# Designing a minibinder against FliJ

The site on the bacterial flagellar protein FliJ poses a problem of mixed chemistry. Its helices present leucines and valines among glutamines, asparagines and charged residues, so a binder must cover nonpolar surface without stranding the polar groups nearby.

Target sequence: MAQKKFQYRLQKVLEFRERKVEQLQAELALAIRDRDTEVAMLNALNEKRQKAQKSLEGYLARGEVAEVQQTNTFLENMAKKIESQNKIVSKMNENVELIRKKLVVASKEKKIMDKHKEKKHEEWKVEMGKIEAKQLDEMSGVIFRKNLSMKMLAAEEELDRQAFMEKRMLLEALRNKKKKKV

Starting design, a 65-residue minibinder: MSKKDRQLIRLLKQMLKNLKRRLARAPKGNKQDRKNLRQAIRLVEKALERAEREEKRRRRRRRRR

The two are predicted to dock like this:
């Protein structure tokens, strides 16, 4: 009766671990989004490089010196930008991997508590079953003793009735003997 | 008096020198950058060979006059 509902003693610790997993999931999502933005910038730079390279091929074939010089200068500047952007992307990839590793650890720690809670819940169910079985057994004993007392009382009343009837018949037999003497 | 021919040859030689230096300094783990540099080097080498052949032809034609 005192514990009709299962209560997990470490519920607040489990909730803390759940919040930690959720926090890391959100951090991971933001880190991936930020990384993807920088990757998109890198891809745009590479596209500009490719177009400039194709233009350079044409200028070289036609011997257009000024255009070759201008395009080469643009490509040299683009190479510097791409190098810088690659470093940014690499750093962001490292951050994403760090957060991912933290999330794996936090998820495992939460799973351990999920299993512990389930084990405690099963133990609670077994204990509640024992308490219920004991209560039913005690009630059956009370009912049995009450029924036995009622049967014994009824048997006593029947024996008393039989004794009264035997006494009455004996007195009648004695009375009948008196009548025949006379 | 192909001032532009000499300028182009000089420019291409400078470009080739820069590209070869960048390839030599590029980390082996950056495979895409190294691939891009090799492609650029081949392109510039072909252009330089063409420019030198054309300049040599023009020099011969001038002397025959």
């Amino acid at each position: 009766m005192a514990q009709k509902k299962f209560q997990y003693r470490l519920q607040k610790v489990l909730e803390f671990r759940e919040r930690k997993v959720e926090q890391l999931q959100a951090e991971l999502a933001l880190a991936i989004r930020d990384r993807d933005t920088e990757v998109a910038m890198l891809n745009a730079l590479n596209e500009k490089r490719q177009k400039a390279q194709k233009s350079l091929e044409g200028y070289l074939a036609r011997g257009e010196v000024a255009e070759v010089q201008q395009t080469n200068t643009f490509l040299e500047n683009m190479a510097k930008k791409i190098e810088s952007q690659n470093k940014i992307v690499s750093k962001m990839n490292e951050n994403v991997e760090l957060i991912r590793k933290k999330l794996v650890v936090a998820s495992k720690e939460k799973k351990i508590m999920d299993k512990h809670k389930e084990k405690k819940h099963e133990e609670w169910k077994v204990e509640m079953g024992k308490i219920e079985a004991k209560q039913l057994d005690e009630m059956s004993g009370v009912i049995f003793r009450k029924n036995l007392s009622m049967k014994m009382l009824a048997a006593e009343e029947e024996l008393d009735r039989q004794a009264f009837m035997e006494k009455r018949m004996l007195l009648e037999a004695l009375r009948n003997k008196k009548k025949k003497k006379v | 008096m192909s001032k532009k021919d000499r300028q182009l040859i000089r420019l291409l030689k400078q470009m080739l020198k820069n590209l070869k230096r960048r390839l030599a300094r590029a980390p082996k783990g950056n495979k895409q950058d190294r691939k891009n540099l090799r492609q650029a080097i081949r392109l510039v080498e072909k252009a330089l060979e063409r420019a030198e052949r054309e300049e040599k032809r023009r020099r011969r034609r001038r002397r025959r006059r």

All structures and binding effects here are computed estimates that await experimental confirmation.

The binder's first helix lays L8 against target V65, L11 against target V68 and Q69, L12 against target L60, and M15 against target L56 and N72, while N18 hydrogen-bonds to target E76. On its second helix, L43 meets target E57 and A47 meets target L60. Each mutant is made from and compared with the best design so far, called the reference. Residues belong to the binder unless marked as the target's.

## Mutant 1

Swapping in A26→L + L43→R + R62→S is predicted to leave a weaker binder. Of the three original residues, only L43 has a steady contact, with target E57. Arginine might seem a natural partner for that glutamate, but the mutant cannot be placed reliably, and no substitution can be singled out.

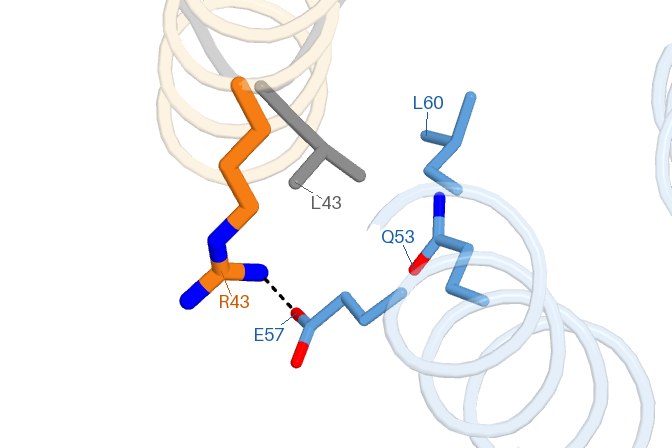
L43→R beside target Q53, E57 and L60, with the old side chain gray, the new one orange and target residues blue. Dashes in these pictures mark polar contacts in a single prediction; only those that persist from model to model count as bonds in the text.

## Mutant 2

Predicted affinity following D33→L turns out lower. D33, on the second helix, has no steady target partner, and the mutant's binding mode is uncertain. The contacts do not explain this loss.

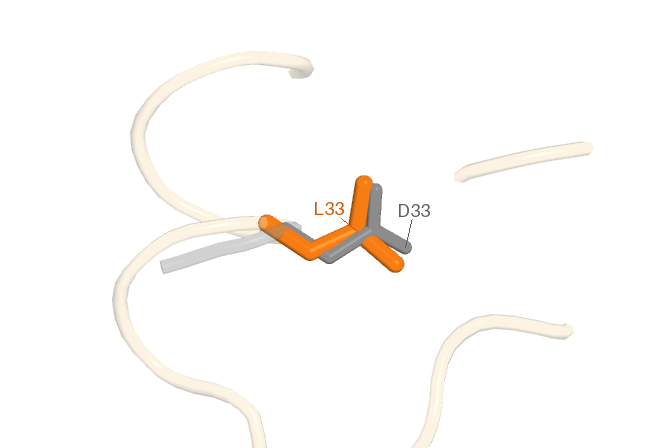
D33→L laid onto the earlier design's pose, with no target residue near enough to draw.

## Mutant 3

A26→L + K35→A + L43→F on the target: a probable impairment, as modelled. Neither A26, in the loop, nor K35 has a steady contact. A rigid ring may fit poorly where L43 meets target E57, but without a dependable complex this is conjecture.

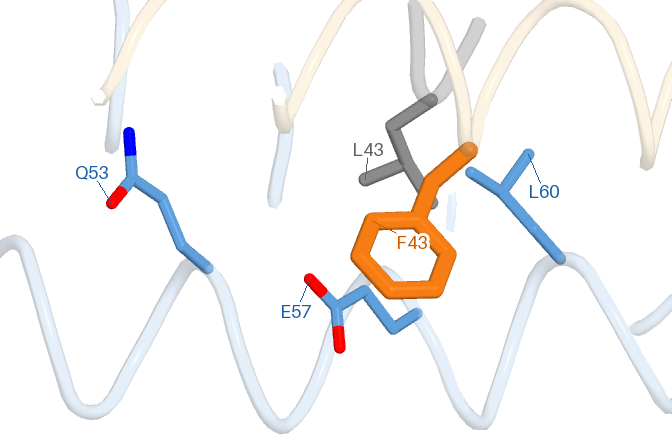
L43→F with target Q53, E57 and L60.

## Mutant 4

Swapping in K4→Y + L8→Y + N36→I is expected to weaken binding. In the reference, L8 rests on target V65, K4 grazes the same valine, and N36 brushes target R49. All three sites change shape and polarity, and no convincing placement emerges.

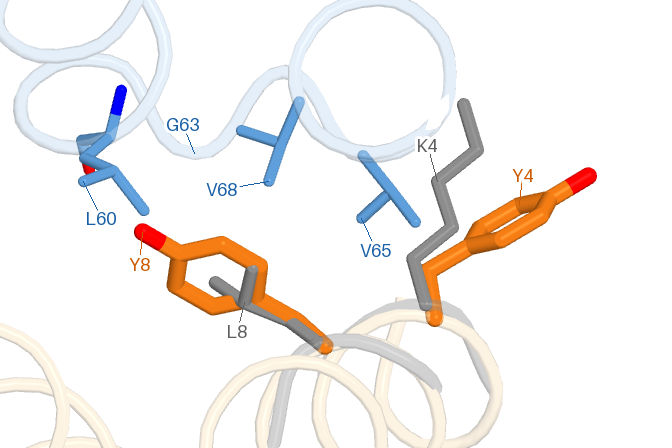
L8→Y and K4→Y laid onto the earlier design's pose, with target L60, G63, V65 and V68.

## Mutant 5

Computed affinity following K4→R + L8→Y + L11→M is lower. Position 4 keeps its charge, but the leucines covering target V65, V68 and Q69 are both replaced, and the binding mode is unresolved. Tyrosine may be too bulky at position 8, although neither mutant tests it alone.

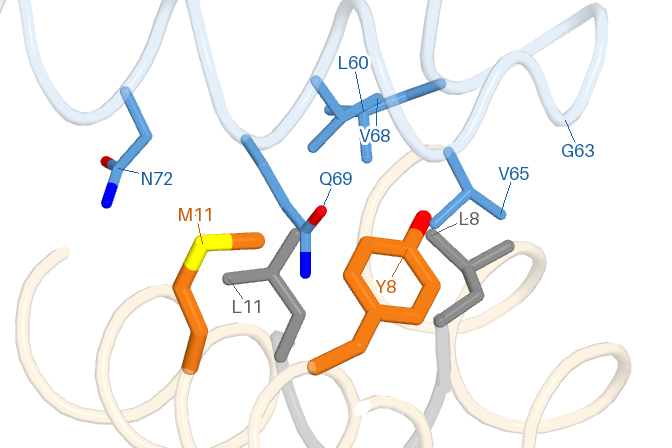
L11→M and L8→Y with target L60, G63, V65, V68, Q69 and N72.

## Mutant 6

The prediction for R50→Q is a probable impairment. R50 only skims target A61, yet the glutamine mutant has no trustworthy placement. So light a contact offers little explanation.

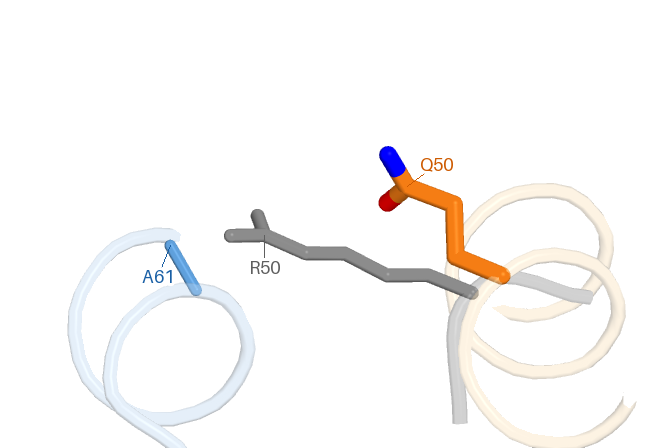
R50→Q with target A61.

## Mutant 7

Swapping in L19→R is predicted to leave a much stronger binder. L19, on the first helix, has no steady partner, whereas R19 hydrogen-bonds to target N72. Arginine's length and hydrogen-bond donors probably let it engage a polar group that leucine cannot use. This single substitution is carried forward in the new reference.

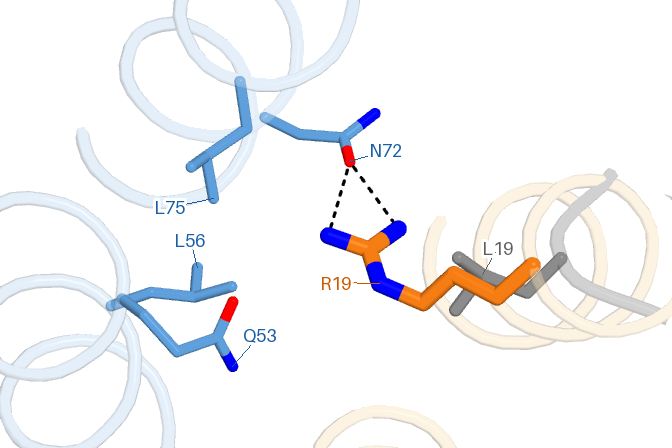
L19→R with target Q53, L56, N72 and L75.

## Mutant 8

Predicted affinity following L8→Q + R19→N + L43→M turns out far lower, with no dependable binding mode. Asparagine may be too short to preserve the bond from R19 to target N72. However, the mutant also puts a polar amide beside target V65 and replaces the leucine lying against target E57 and L60.

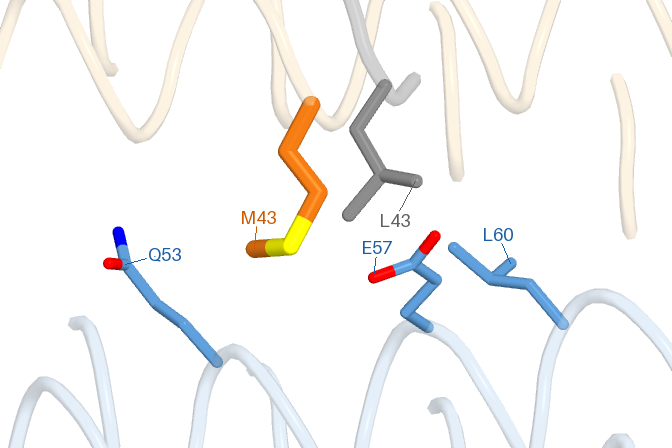
L43→M with target Q53, E57 and L60.

## Mutant 9

A40→Q + L43→I + R61→A on the target: a probable wash, by computation. Q40 sits against target Q53, which A40 only grazes, while I43 keeps target E57 but loses target L60. Position 61 has no steady contact either way. Elsewhere, D33 gains a salt bridge to target R49 and N36 a hydrogen bond to target Q53. Added contacts evidently need not add up to improvement, and the reference stays.

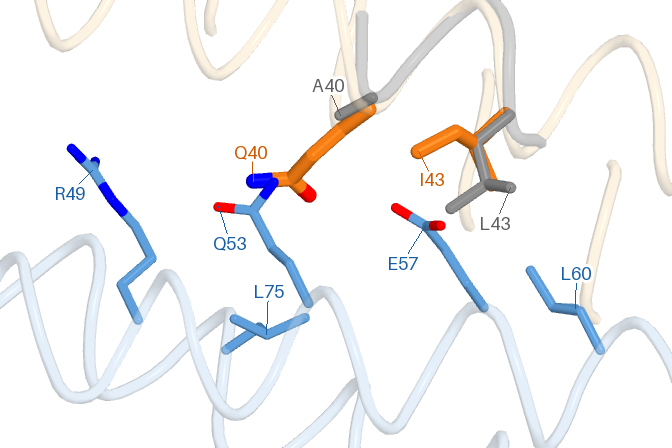
L43→I and A40→Q with target R49, Q53, E57, L60 and L75.

## Mutant 10

Swapping in L12→I + A40→M + L43→I is expected to strengthen binding. I12 firms up a marginal contact with target L60, M40 reaches target Q53 and L56, and I43 trades target L60 for Q53 while keeping E57. R19 also gains a salt bridge to target E76.

Because I43 also appears in the neutral mutant 9, the gain may owe more to the other two substitutions. Methionine's flexible, nonpolar chain plausibly suits the reach to target L56. All three enter the reference.

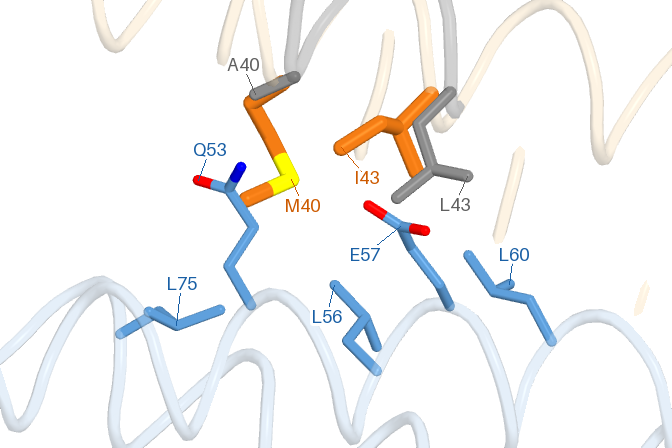
L43→I and A40→M with target Q53, L56, E57, L60 and L75.

## Mutant 11

Modelled affinity following L8→I + R19→L + R50→F is far lower, and the complex is poorly defined. Leucine cannot make the bonds that R19 forms with target N72 and E76, a likely cost given mutant 7. Replacing L8, against target G63 and V65, and R50, now resting on target A61, may add to it.

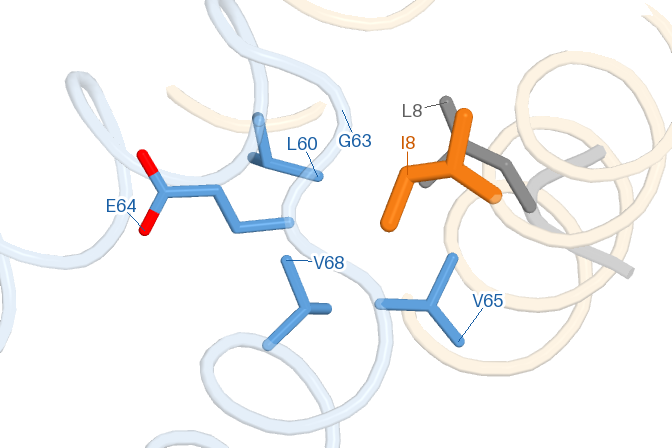
L8→I with target L60, G63, E64, V65 and V68.

## Mutant 12

For I43→F + A47→V + R50→E, the prediction is a probable impairment. F43 exchanges target Q53 for L60 while keeping E57, V47 has less contact with target L60 than alanine does, and E50 loses target A61.

The effects spread. R19 loses its salt bridge, M15 leaves target V68, and R22 approaches the like charge of target R49. New bonds from N18 to target E76 and from D33 to target R49 apparently do not compensate.

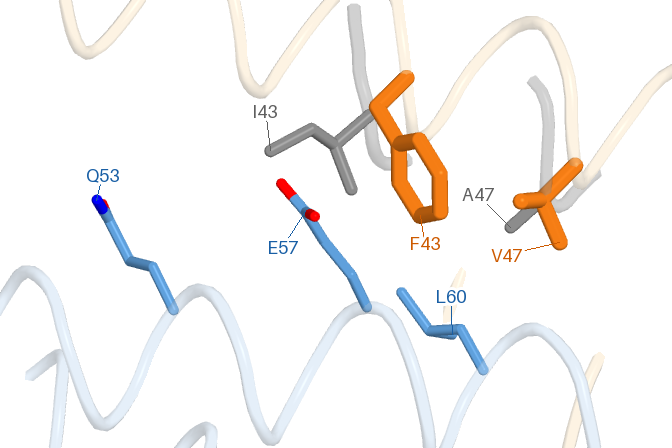
I43→F and A47→V with target Q53, E57 and L60.

## Mutant 13

Swapping in R50→H is predicted to leave an about equally good binder. Histidine makes lighter contact with target A61, suggesting that close packing here is dispensable. The contacts do not explain why glutamine fares worse in the earlier background. The reference keeps R50.

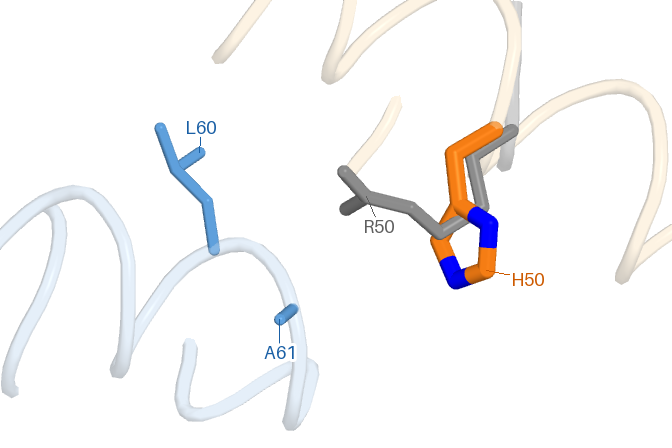
R50→H with target L60 and A61.

## Mutant 14

Computed affinity following K4→F + Q39→M + A47→R turns out much lower, and the binder's position is uncertain. K4 no longer supplies its side chain to target V65, and methionine cannot reproduce the hydrogen bond from Q39 to target Q53. A long, charged arginine may also be hard to accommodate where A47 fits against target L60.

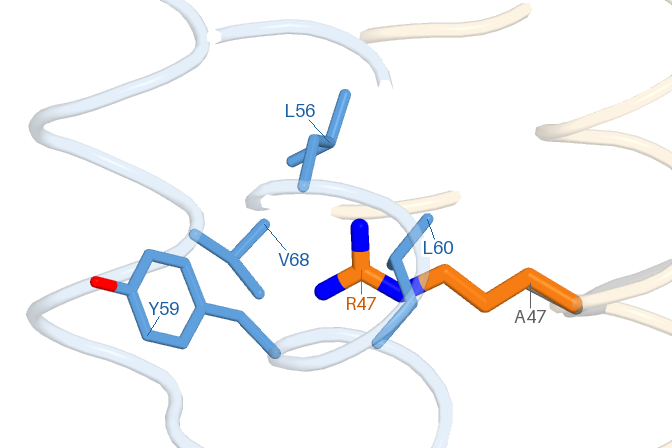
A47→R laid onto the earlier design's pose, with target L56, Y59, L60 and V68.

## Mutant 15

M15→F + R22→N + Q39→V on the target: a probable severe impairment, with no credible complex modelled. M15 fits among target L56, V68 and N72, where a ring may adapt less readily. Valine also removes the hydrogen-bonding amide that Q39 offers target Q53, while R22 has only a faint contact with target A79 to lose.

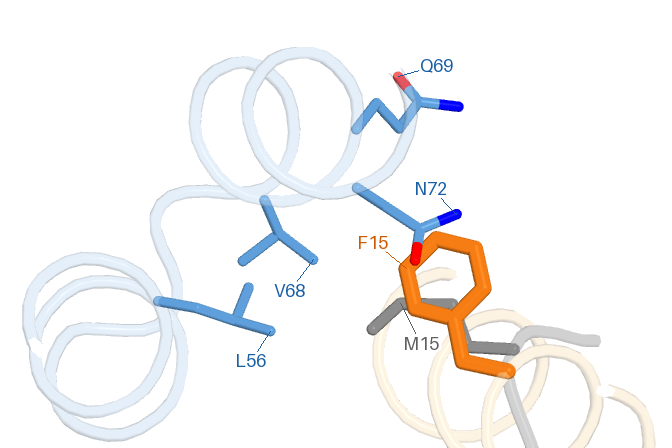
M15→F with target L56, V68, Q69 and N72.

## Mutant 16

Swapping in L11→I + M15→A + R22→K is expected to leave a much weaker binder. The binder adopts a different pose. Position 11 moves from target V68 and Q69 to E57 and L60, position 15 leaves target L56, V68 and N72 for L60, and K22 has no steady partner. Shrinking methionine may remove an anchor, though that change is not isolated.

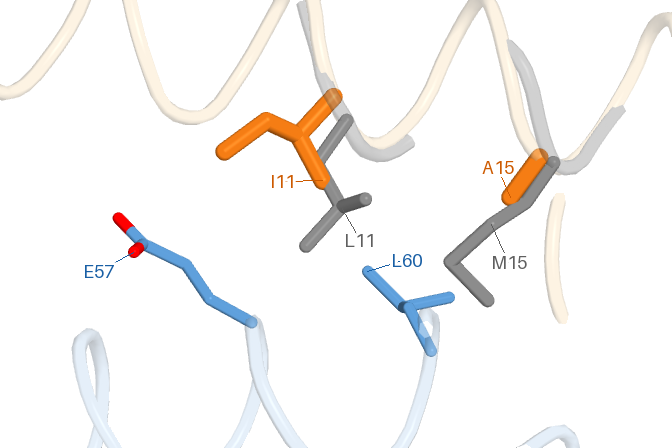
L11→I and M15→A with target E57 and L60, the old binder laid onto the new pose.

## Mutant 17

Predicted affinity following I12→V + D33→L + V44→F turns out higher. V44 has no steady contact, but F44 covers target L56 and L60, while the smaller V12 eases away from target L60. The ring plausibly takes over this nonpolar patch, since M15 and M40 both lose target L56. Along the first helix, Q7 gains target V65, L8 replaces L11 at target V68, and N18 hydrogen-bonds to target E76.

L33 now lies against target E83. The same substitution fares worse alone in mutant 2, so its effect may depend on context, or the others may outweigh it. All three are kept.

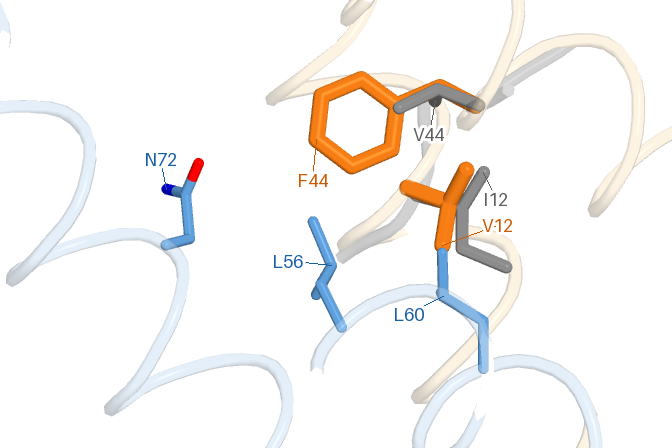
V44→F and I12→V with target L56, L60 and N72.

## What the target wants

Mutant 17 is the best design overall, with a confidently modelled interface and predicted binding far better than the start's. It carries L12→V + L19→R + D33→L + A40→M + L43→I + V44→F.

Final sequence: MSKKDRQLIRLVKQMLKNRKRRLARAPKGNKQLRKNLRQMIRIFEKALERAEREEKRRRRRRRRR

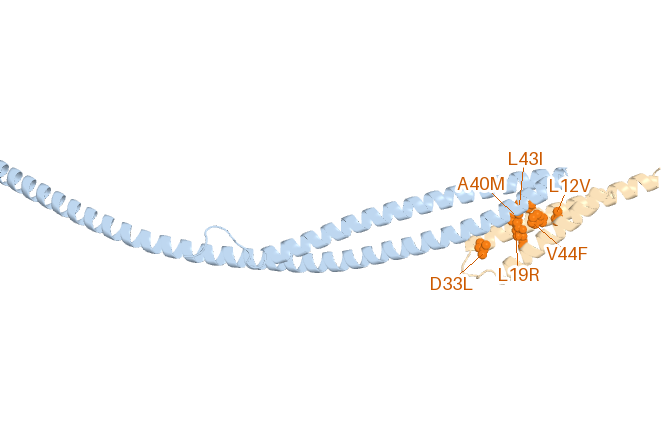
The final complex, with the target pale blue, the binder pale orange and side chains that differ from the start as orange spheres.

The predictions favor a nonpolar core bordered by well-placed polar groups. The best-supported choice is arginine at 19, reaching target N72 and E76. Other polar links run from N18 to target E76, N30 to target E83, and Q39 to target R49 and Q53.

For the core, they favor leucine at 8 against target V65 and V68, and flexible methionines at 15, against target V68 and N72, and at 40, against target Q53 and L75. Isoleucine at 43 lies along target Q53 and E57, an aromatic ring at 44 covers target L56 and L60, and a small alanine at 47 fits against target L60. These preferences are less certain because they come from combined substitutions.

The predictions argue against shortening R19 or making it nonpolar and, more tentatively, against replacing L8 or M15, removing the amide at 39, putting a ring at 43 or enlarging A47.